Editing a minibinder against a cytoplasmic protein from Galdieria

The target was a cytoplasmic protein from Galdieria, with this sequence: MSQSDLILNIRLIKSFEYRNIKYLLLKNVSPSTTGKELKELIDNKIRSQPNLASFLNCAFDTIKVYTLSDQSFKDQSLVINFDHEDWIIGDSETLESKGVSNGAEISYFNMEQYQNFKKNPVTKW

The starting design was a minibinder of 63 residues: NSKIRKLKRILRRIARIIRMLYRELKESNDPIEKKDLEDQISVNKEFYEEMRQLLIEEIKKNQ

Predicted starting complex, target first:
Amino acid sequence: MSQSDLILNIRLIKSFEYRNIKYLLLKNVSPSTTGKELKELIDNKIRSQPNLASFLNCAFDTIKVYTLSDQSFKDQSLVINFDHEDWIIGDSETLESKGVSNGAEISYFNMEQYQNFKKNPVTKW
Amino acid sequence: NSKIRKLKRILRRIARIIRMLYRELKESNDPIEKKDLEDQISVNKEFYEEMRQLLIEEIKKNQ
């Protein structure tokens, strides 16, 4: 197995319309980590930090790559990238199979909220 | 070197995030929101430093 551990910045999206996003840094993440395992790691990290307790009630169920480390970053203002539906990481898919490497940003959110926002992508500010 | 260029792009992206968070902090009048923003700045500064160390290591490998 690869020895290279990943450093990922997780974007916890409580609300798309209000851009309620909080960053969570994960270190020492194996590239062979699956989507299911990554969600468990994030959930455990949230539980261990009292300042994140309000995020336990957000019903997060979906992870999607926001940026890959080897891509030019052109629009930091977007809440989520709608163009790359294949960047949603399935429970059995590994991070490396989706092209995730050091410095990737990954969003964690509720799929129903995502789909509702996608139908009418208007932010409240 | 393509890996060095990628790391420099990542560092510029993180720096933009940090600048955005400082602007939000400056504009906030809510002490709870300000504490949240300070924590968020700290997280992204740690991210920046981790990526900066990787860049240094990559530069050393190419000497």

All structures and binding outcomes described here were predicted by computer, and none was measured.

The first round changed Asn44 to Asp in the binder's second helix, and the variant ranked lower than the starting design. Aspartate kept the hydrogen bond to target Asn9 but no longer lay against target Tyr23, and binder Ile17 and Gln40 also lost contacts with that tyrosine. A charge in place of the neutral amide may have unsettled the fit along this target strand. The edit was dropped.

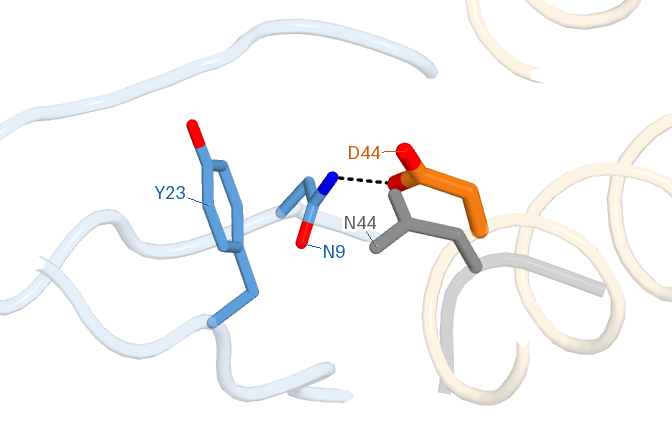
Asn44 to Asp, with the old side chain in gray, the new one in orange, and target Asn9 and Tyr23 in blue. These views use one predicted model apiece and draw its polar contacts as dashes; the discussion ignores those that don't recur across predictions.

The second round combined Arg13 to Lys, Met20 to Glu, Phe47 to Met and Leu54 to Ile, and came out behind in the prediction. In the binder's first helix, Arg13 had rested on target Thr67 and Phe73, bonded to the backbone of target Gly103 and formed a salt bridge with target Glu105. Lysine instead bonded to the target's loop backbone at Leu68, Ser69 and Gln71. The binder shifted, its Glu20 found no lasting partner, and its Ile54 only grazed the target. No single edit could be blamed, and none was kept.

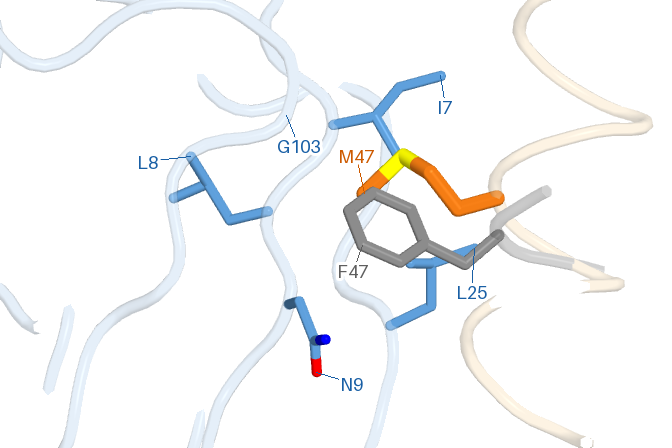
Phe47 to Met, with target Ile7, Leu8, Asn9, Leu25 and Gly103.

The third round made Lys6 to Thr, Ile10 to Asn, Gln40 to Val and Val43 to Met, which together were predicted to destabilize the complex greatly. The variant could not be placed reliably, so only the old contacts offered clues. Binder Gln40 had hydrogen-bonded to the backbone of target Tyr23, which a valine side chain cannot do, and binder Val43 had fitted against target Tyr23 and Leu24. The other edits altered residues facing the target's loops, so both helices may have lost support at once.

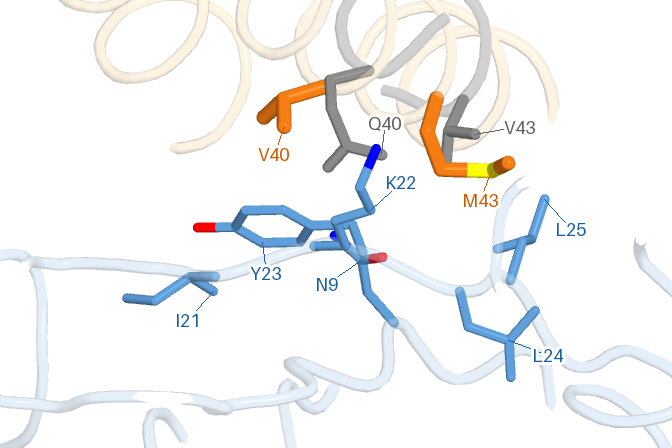
Val43 to Met and Gln40 to Val, with target Asn9 and Ile21 through Leu25.

In the fourth round, the starting design received Met20 to Ala, Gln40 to Lys, Val43 to Leu and Phe47 to Val. It ranked far lower, and no dependable arrangement of the complex emerged. The binder's Phe47 ring had covered target Ile7, Asn9, Leu25 and Gly103, a patch probably too wide for valine. A lysine at binder position 40 might also have been repelled by target Lys22, though neither effect was isolated.

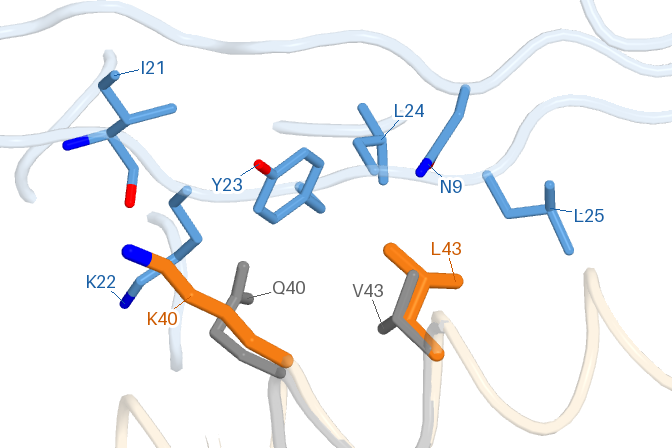
Gln40 to Lys and Val43 to Leu, laid onto the earlier pose, with target Asn9 and Ile21 through Leu25.

The fifth round tested Phe47 to Met alone, and the edit was predicted to be harmful. Methionine still reached target Ile7, Asn9 and Leu25 and added Leu8, but it lost Gly103. Elsewhere, binder Arg13 came close to the like charge of target Arg11. A flexible chain seemed a poorer cover for this patch than a flat ring, and phenylalanine stayed.

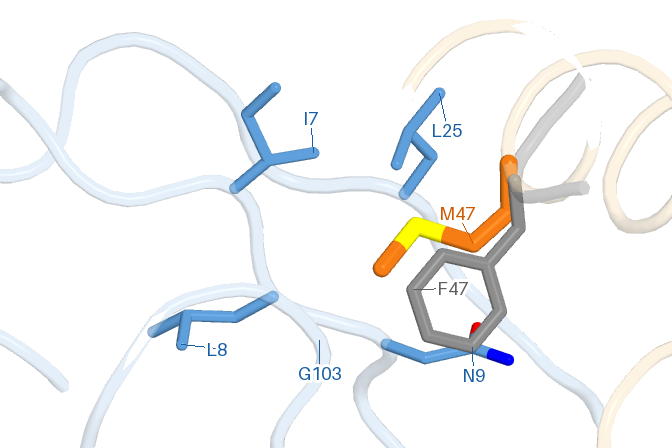
Phe47 to Met, with target Ile7, Leu8, Asn9, Leu25 and Gly103.

The sixth round brought together Arg13 to Ser, Arg16 to Asn, Phe47 to Ser and Leu54 to Ala. The variant came out far behind the starting design, with no trustworthy placement on the target. Every edit shortened a contacting side chain: the arginines had lain against target Phe73, the phenylalanine across the target's strands, and the leucine against target Asn102. Probably too little contact surface remained.

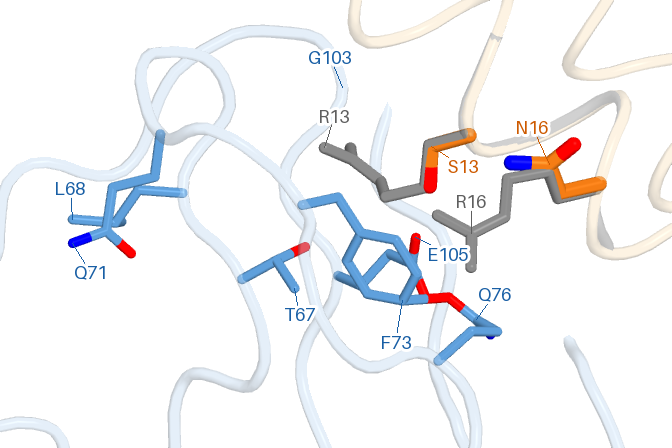
Arg13 to Ser and Arg16 to Asn, laid onto the earlier pose, with target residues including Thr67, Phe73, Gly103 and Glu105.

Arg13 to Trp, Ile17 to Glu, Val43 to Ile and Met51 to Leu made up the seventh round and were predicted to be very harmful. The binder's position was again uncertain. Tryptophan could not reproduce arginine's salt bridge to target Glu105, and the new glutamate put a negative charge one helical turn away. This was a plausible mismatch, but the second-helix edits could also have contributed.

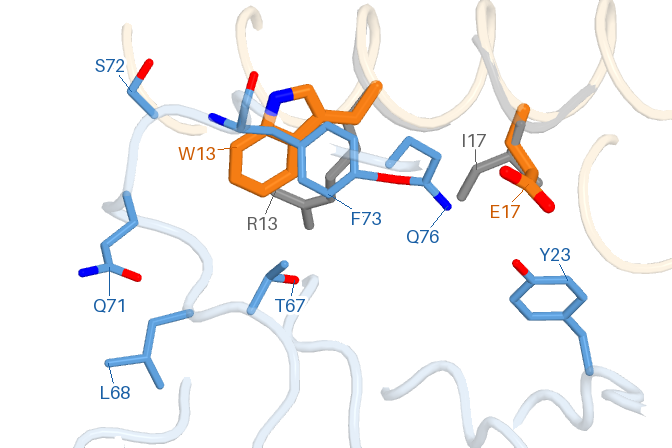
Arg13 to Trp and Ile17 to Glu, laid onto the earlier pose, with target residues including Tyr23, Thr67, Phe73 and Gln76.

The eighth round changed only Phe47 to Leu, and the variant ranked far lower than the starting design. Leucine touched target Asn9 and Leu25 but reached neither Ile7 nor Gly103, and binder Val43 came away from target Leu24. Methionine, which had kept the contact with target Ile7, had cost less. Hydrophobic character alone was apparently insufficient here, and the side chain also had to span the patch.

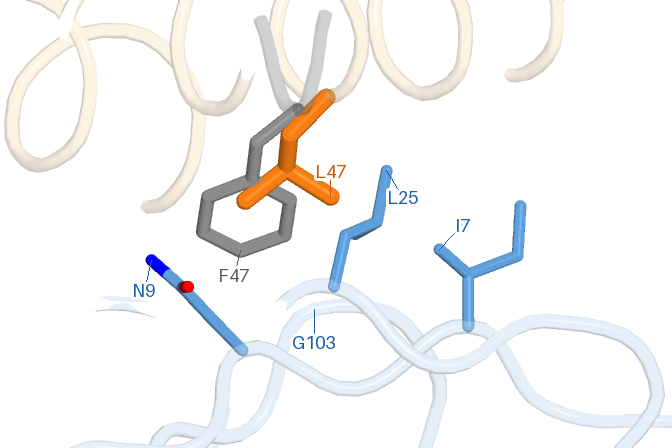
Phe47 to Leu, with target Ile7, Asn9, Leu25 and Gly103.

The ninth round applied Lys6 to Arg, Gln40 to Leu, Glu46 to Asp and Glu50 to Asp. The set was predicted to destabilize the complex severely and left no reliable structure to inspect. Both binder glutamates had formed salt bridges with target Lys27, and aspartate offers the same charge with less reach. Leucine also lacked the amide with which binder Gln40 had bonded to the target backbone. Either change might have mattered.

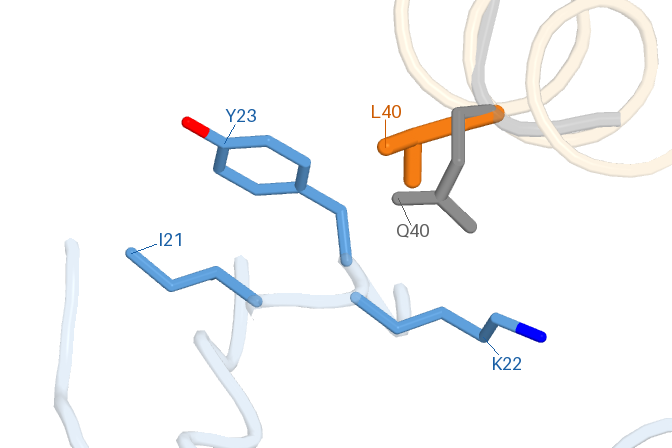
Gln40 to Leu, laid onto the earlier pose, with target Ile21, Lys22 and Tyr23.

In the tenth round, Glu50 to Ile came out behind in the prediction. Isoleucine stayed against target Ile7 and Lys27 without the salt bridge, while binder Val43 lost target Leu24 and binder Met51 lost target Ile7. The cost need not have come from the missing charge, since a side chain branched close to the backbone may have disturbed the packing along this helix. The starting design remained the best design so far.

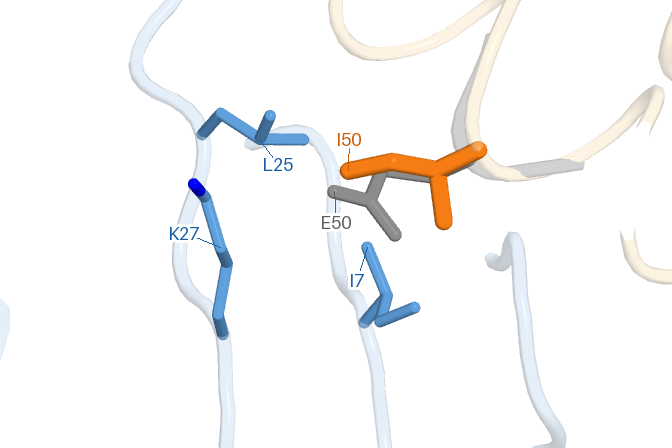
Glu50 to Ile, with target Ile7, Leu25 and Lys27.

The eleventh round introduced Arg9 to Val, Arg13 to Gln, Arg16 to Trp and Phe47 to Trp, and ranked far lower. The binder moved on the target. Its Val9 lacked the old bond to the backbone of target Asp70, and its Gln13 bonded to target Asn9 and Gly103 but offered no salt bridge to Glu105. Binder Trp16 lay against target Phe73 and Gln76, while Trp47 met only target Leu24 and Leu25. New contacts evidently did not make up for the old ones, although the loss could not be assigned to one edit.

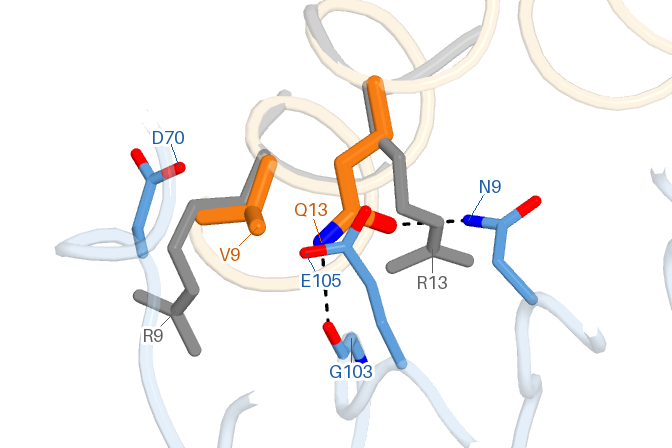
Arg13 to Gln and Arg9 to Val, with the old binder laid onto the new pose, beside target Asn9, Asp70, Gly103 and Glu105.

The twelfth round changed Ile17 to Met in the first helix, an edit predicted to stabilize the complex. Isoleucine had leaned on target Tyr23, whereas methionine reached Gln76 in a target loop. Binder Arg13 gained a bond to the backbone of target Ser69 and closer contact with target Glu105, and binder Glu24 formed a salt bridge with target Arg19. Binder Gln40, however, lost its contact with target Lys22 and its bond to the Tyr23 backbone. The longer, unbranched side chain may have let the first helix settle more favorably. This variant became the best design so far.

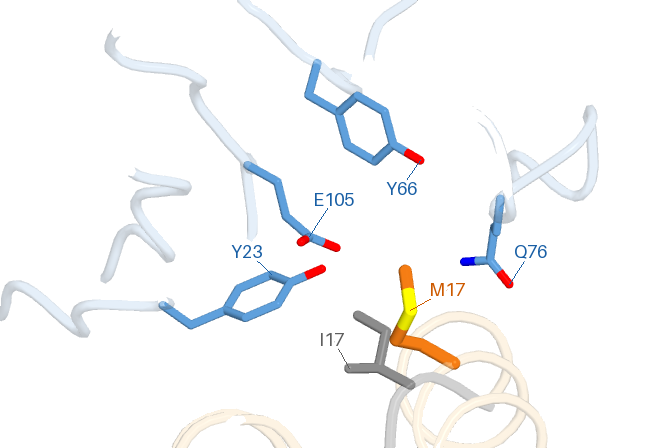
Ile17 to Met, with target Tyr23, Tyr66, Gln76 and Glu105.

The thirteenth round added Met20 to Phe, Tyr22 to Gln, Gln40 to Asn and Leu54 to Gln to that design, and came out ahead in the prediction. Binder Gln40 had by then been bonding to the backbone of target Ile21, and the shorter asparagine bonded to the backbones of both Ile21 and Tyr23. Binder Gln54 turned a simple contact with target Asn102 into a hydrogen bond. Binder Phe20 rested on target Ser77, where methionine had also touched Gln76, and binder position 22 had no lasting contact before or after. Better matched amides were a plausible source of the gain, but no edit was tested alone. All four were carried forward.

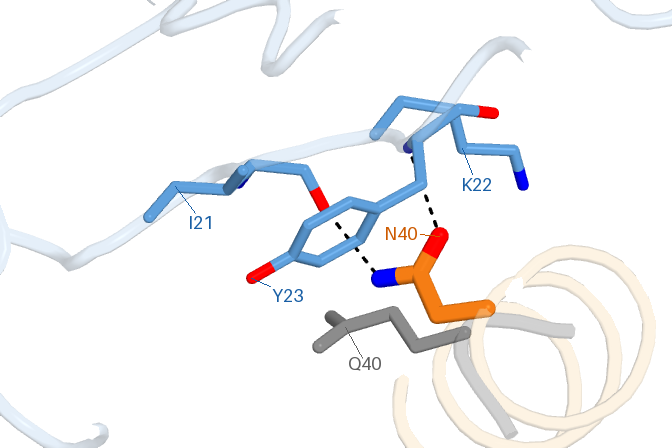
Gln40 to Asn, with target Ile21, Lys22 and Tyr23.

In the fourteenth round, Ile10 to Lys was predicted to be harmful relative to the new best design so far. Isoleucine had sat against target Ser69. Lysine made a salt bridge with target Glu105 and bonded to the backbone of target Gly103, but binder Arg13 lost its own bonds to target Gly103 and Leu68, along with its close fit against Glu105. The two positive side chains appeared to compete for one site, and isoleucine was retained.

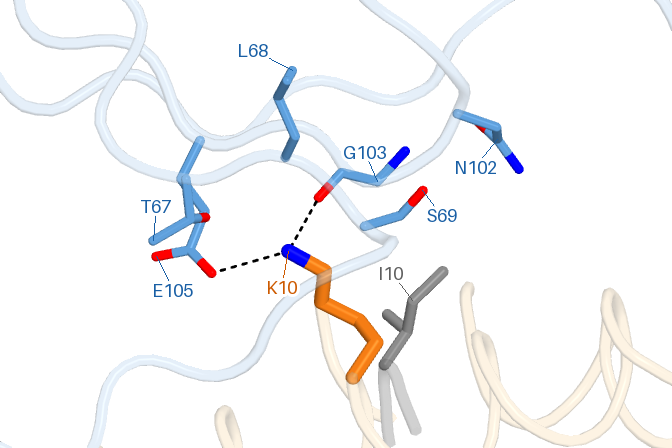
Ile10 to Lys, with target Thr67, Leu68, Ser69, Asn102, Gly103 and Glu105.

The fifteenth round changed Met17 to Arg, which ranked about level with the best design so far. Arginine gave up the contact with target Gln76, lay against and hydrogen-bonded to target Tyr23, and formed a salt bridge with target Glu105. The cost of drawing a charged group out of water may have offset these gains. Methionine stayed.

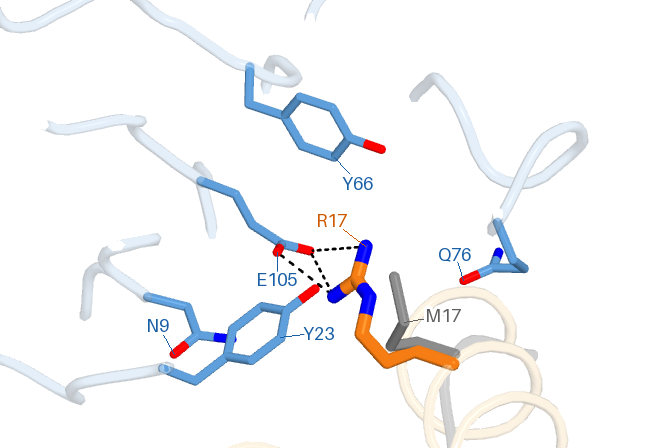
Met17 to Arg, with target Asn9, Tyr23, Tyr66, Gln76 and Glu105.

The sixteenth round joined Met17 to Arg with Phe20 to Met, Asn40 to Gln and Asn44 to Gln, and the variant ranked lower. Arginine again engaged target Tyr23 and Glu105, and binder Gln44 kept the bond to target Asn9. However, binder Met20 had no stable partner, Gln40 lacked the bond to the backbone of target Ile21, and Asp39 lost its salt bridge with target Lys22. Since the arginine alone had been neutral, the cost probably lay in the other edits or in the combination. None was adopted.

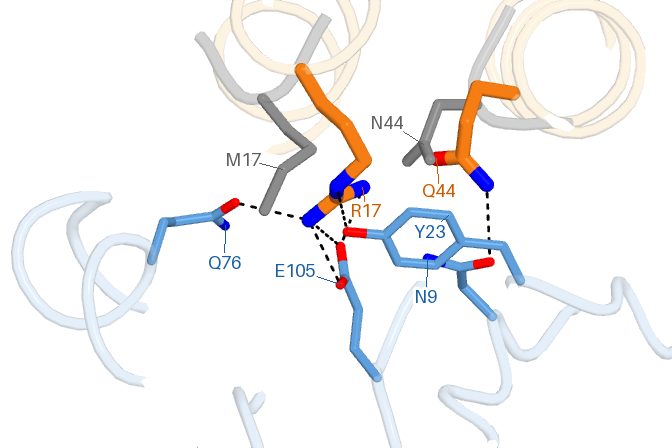
Met17 to Arg and Asn44 to Gln, with target Asn9, Tyr23, Gln76 and Glu105.

In the seventeenth round, Glu50 to Leu was predicted to be harmless but brought no gain, so glutamate was kept. Leucine held the contacts with target Ile7 and Lys27 without the salt bridge, and binder Lys6 drifted from target Asp70. Unlike isoleucine earlier, it left the contacts of binder Val43 and Met51 intact. This suggested that shape mattered more than charge here, although the two edits had been made in different designs.

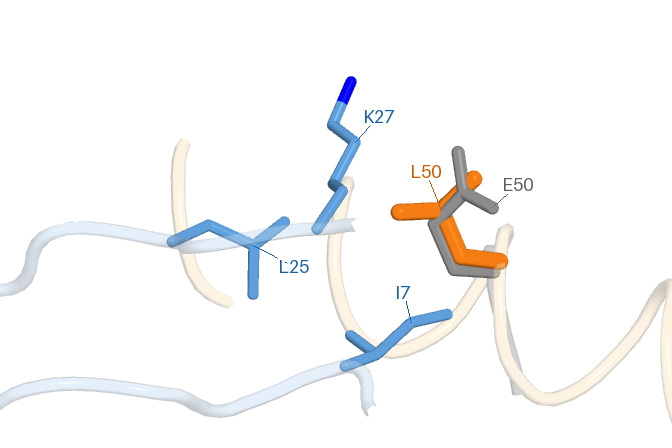
Glu50 to Leu, with target Ile7, Leu25 and Lys27.

The eighteenth round changed Lys6 to Thr and came out about even in the prediction. Lysine had lain against target Asp70, which the shorter threonine only brushed, so this contact seemed to contribute little. The edit was not carried forward.

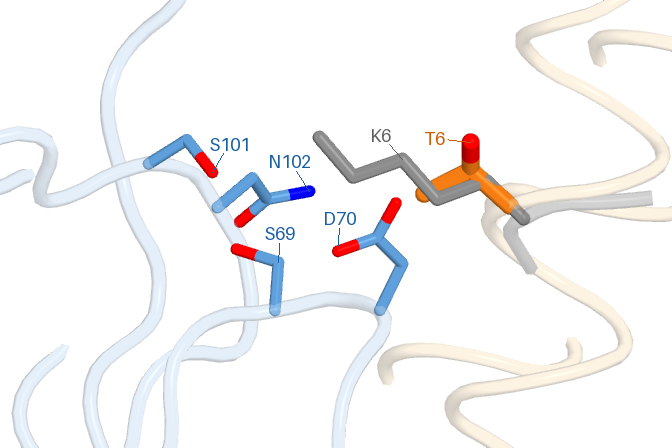
Lys6 to Thr, with target Ser69, Asp70, Ser101 and Asn102.

The best design overall came from the thirteenth round and carried Ile17 to Met, Met20 to Phe, Tyr22 to Gln, Gln40 to Asn and Leu54 to Gln. It ranked far higher than the starting design, and its interface was predicted with confidence. Its sequence was: NSKIRKLKRILRRIARMIRFLQRELKESNDPIEKKDLEDNISVNKEFYEEMRQQLIEEIKKNQ

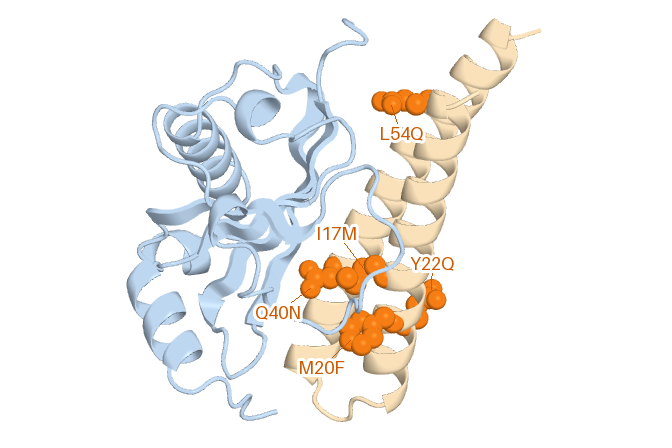
The whole final complex, with the target in pale blue, the binder in pale orange, and the side chains that differ from the start as orange spheres.

On the binder's second helix, the predictions favored phenylalanine at position 47, spanning the target patch around Ile7, Asn9, Leu25 and Gly103. They also favored neutral amides: Asn44 facing target Asn9 and, on the evidence of grouped edits only, Asn40 along the backbone of target Ile21 and Tyr23 and Gln54 beside target Asn102. Acidic side chains faced target Lys22 and Lys27, though leucine served as well as glutamate at binder position 50.

On the first helix, the predictions favored a long side chain at position 17, either methionine or arginine. Arg13 appeared central, linking target Glu105 with the nearby loop backbone, and every variant that replaced it ranked lower, although each carried other edits too. Binder position 6 tolerated threonine. The changes to avoid in the binder, as predicted, were a smaller or nonaromatic side chain at 47, aspartate at 44, isoleucine at 50, and a lysine at 10 that took over partners of Arg13.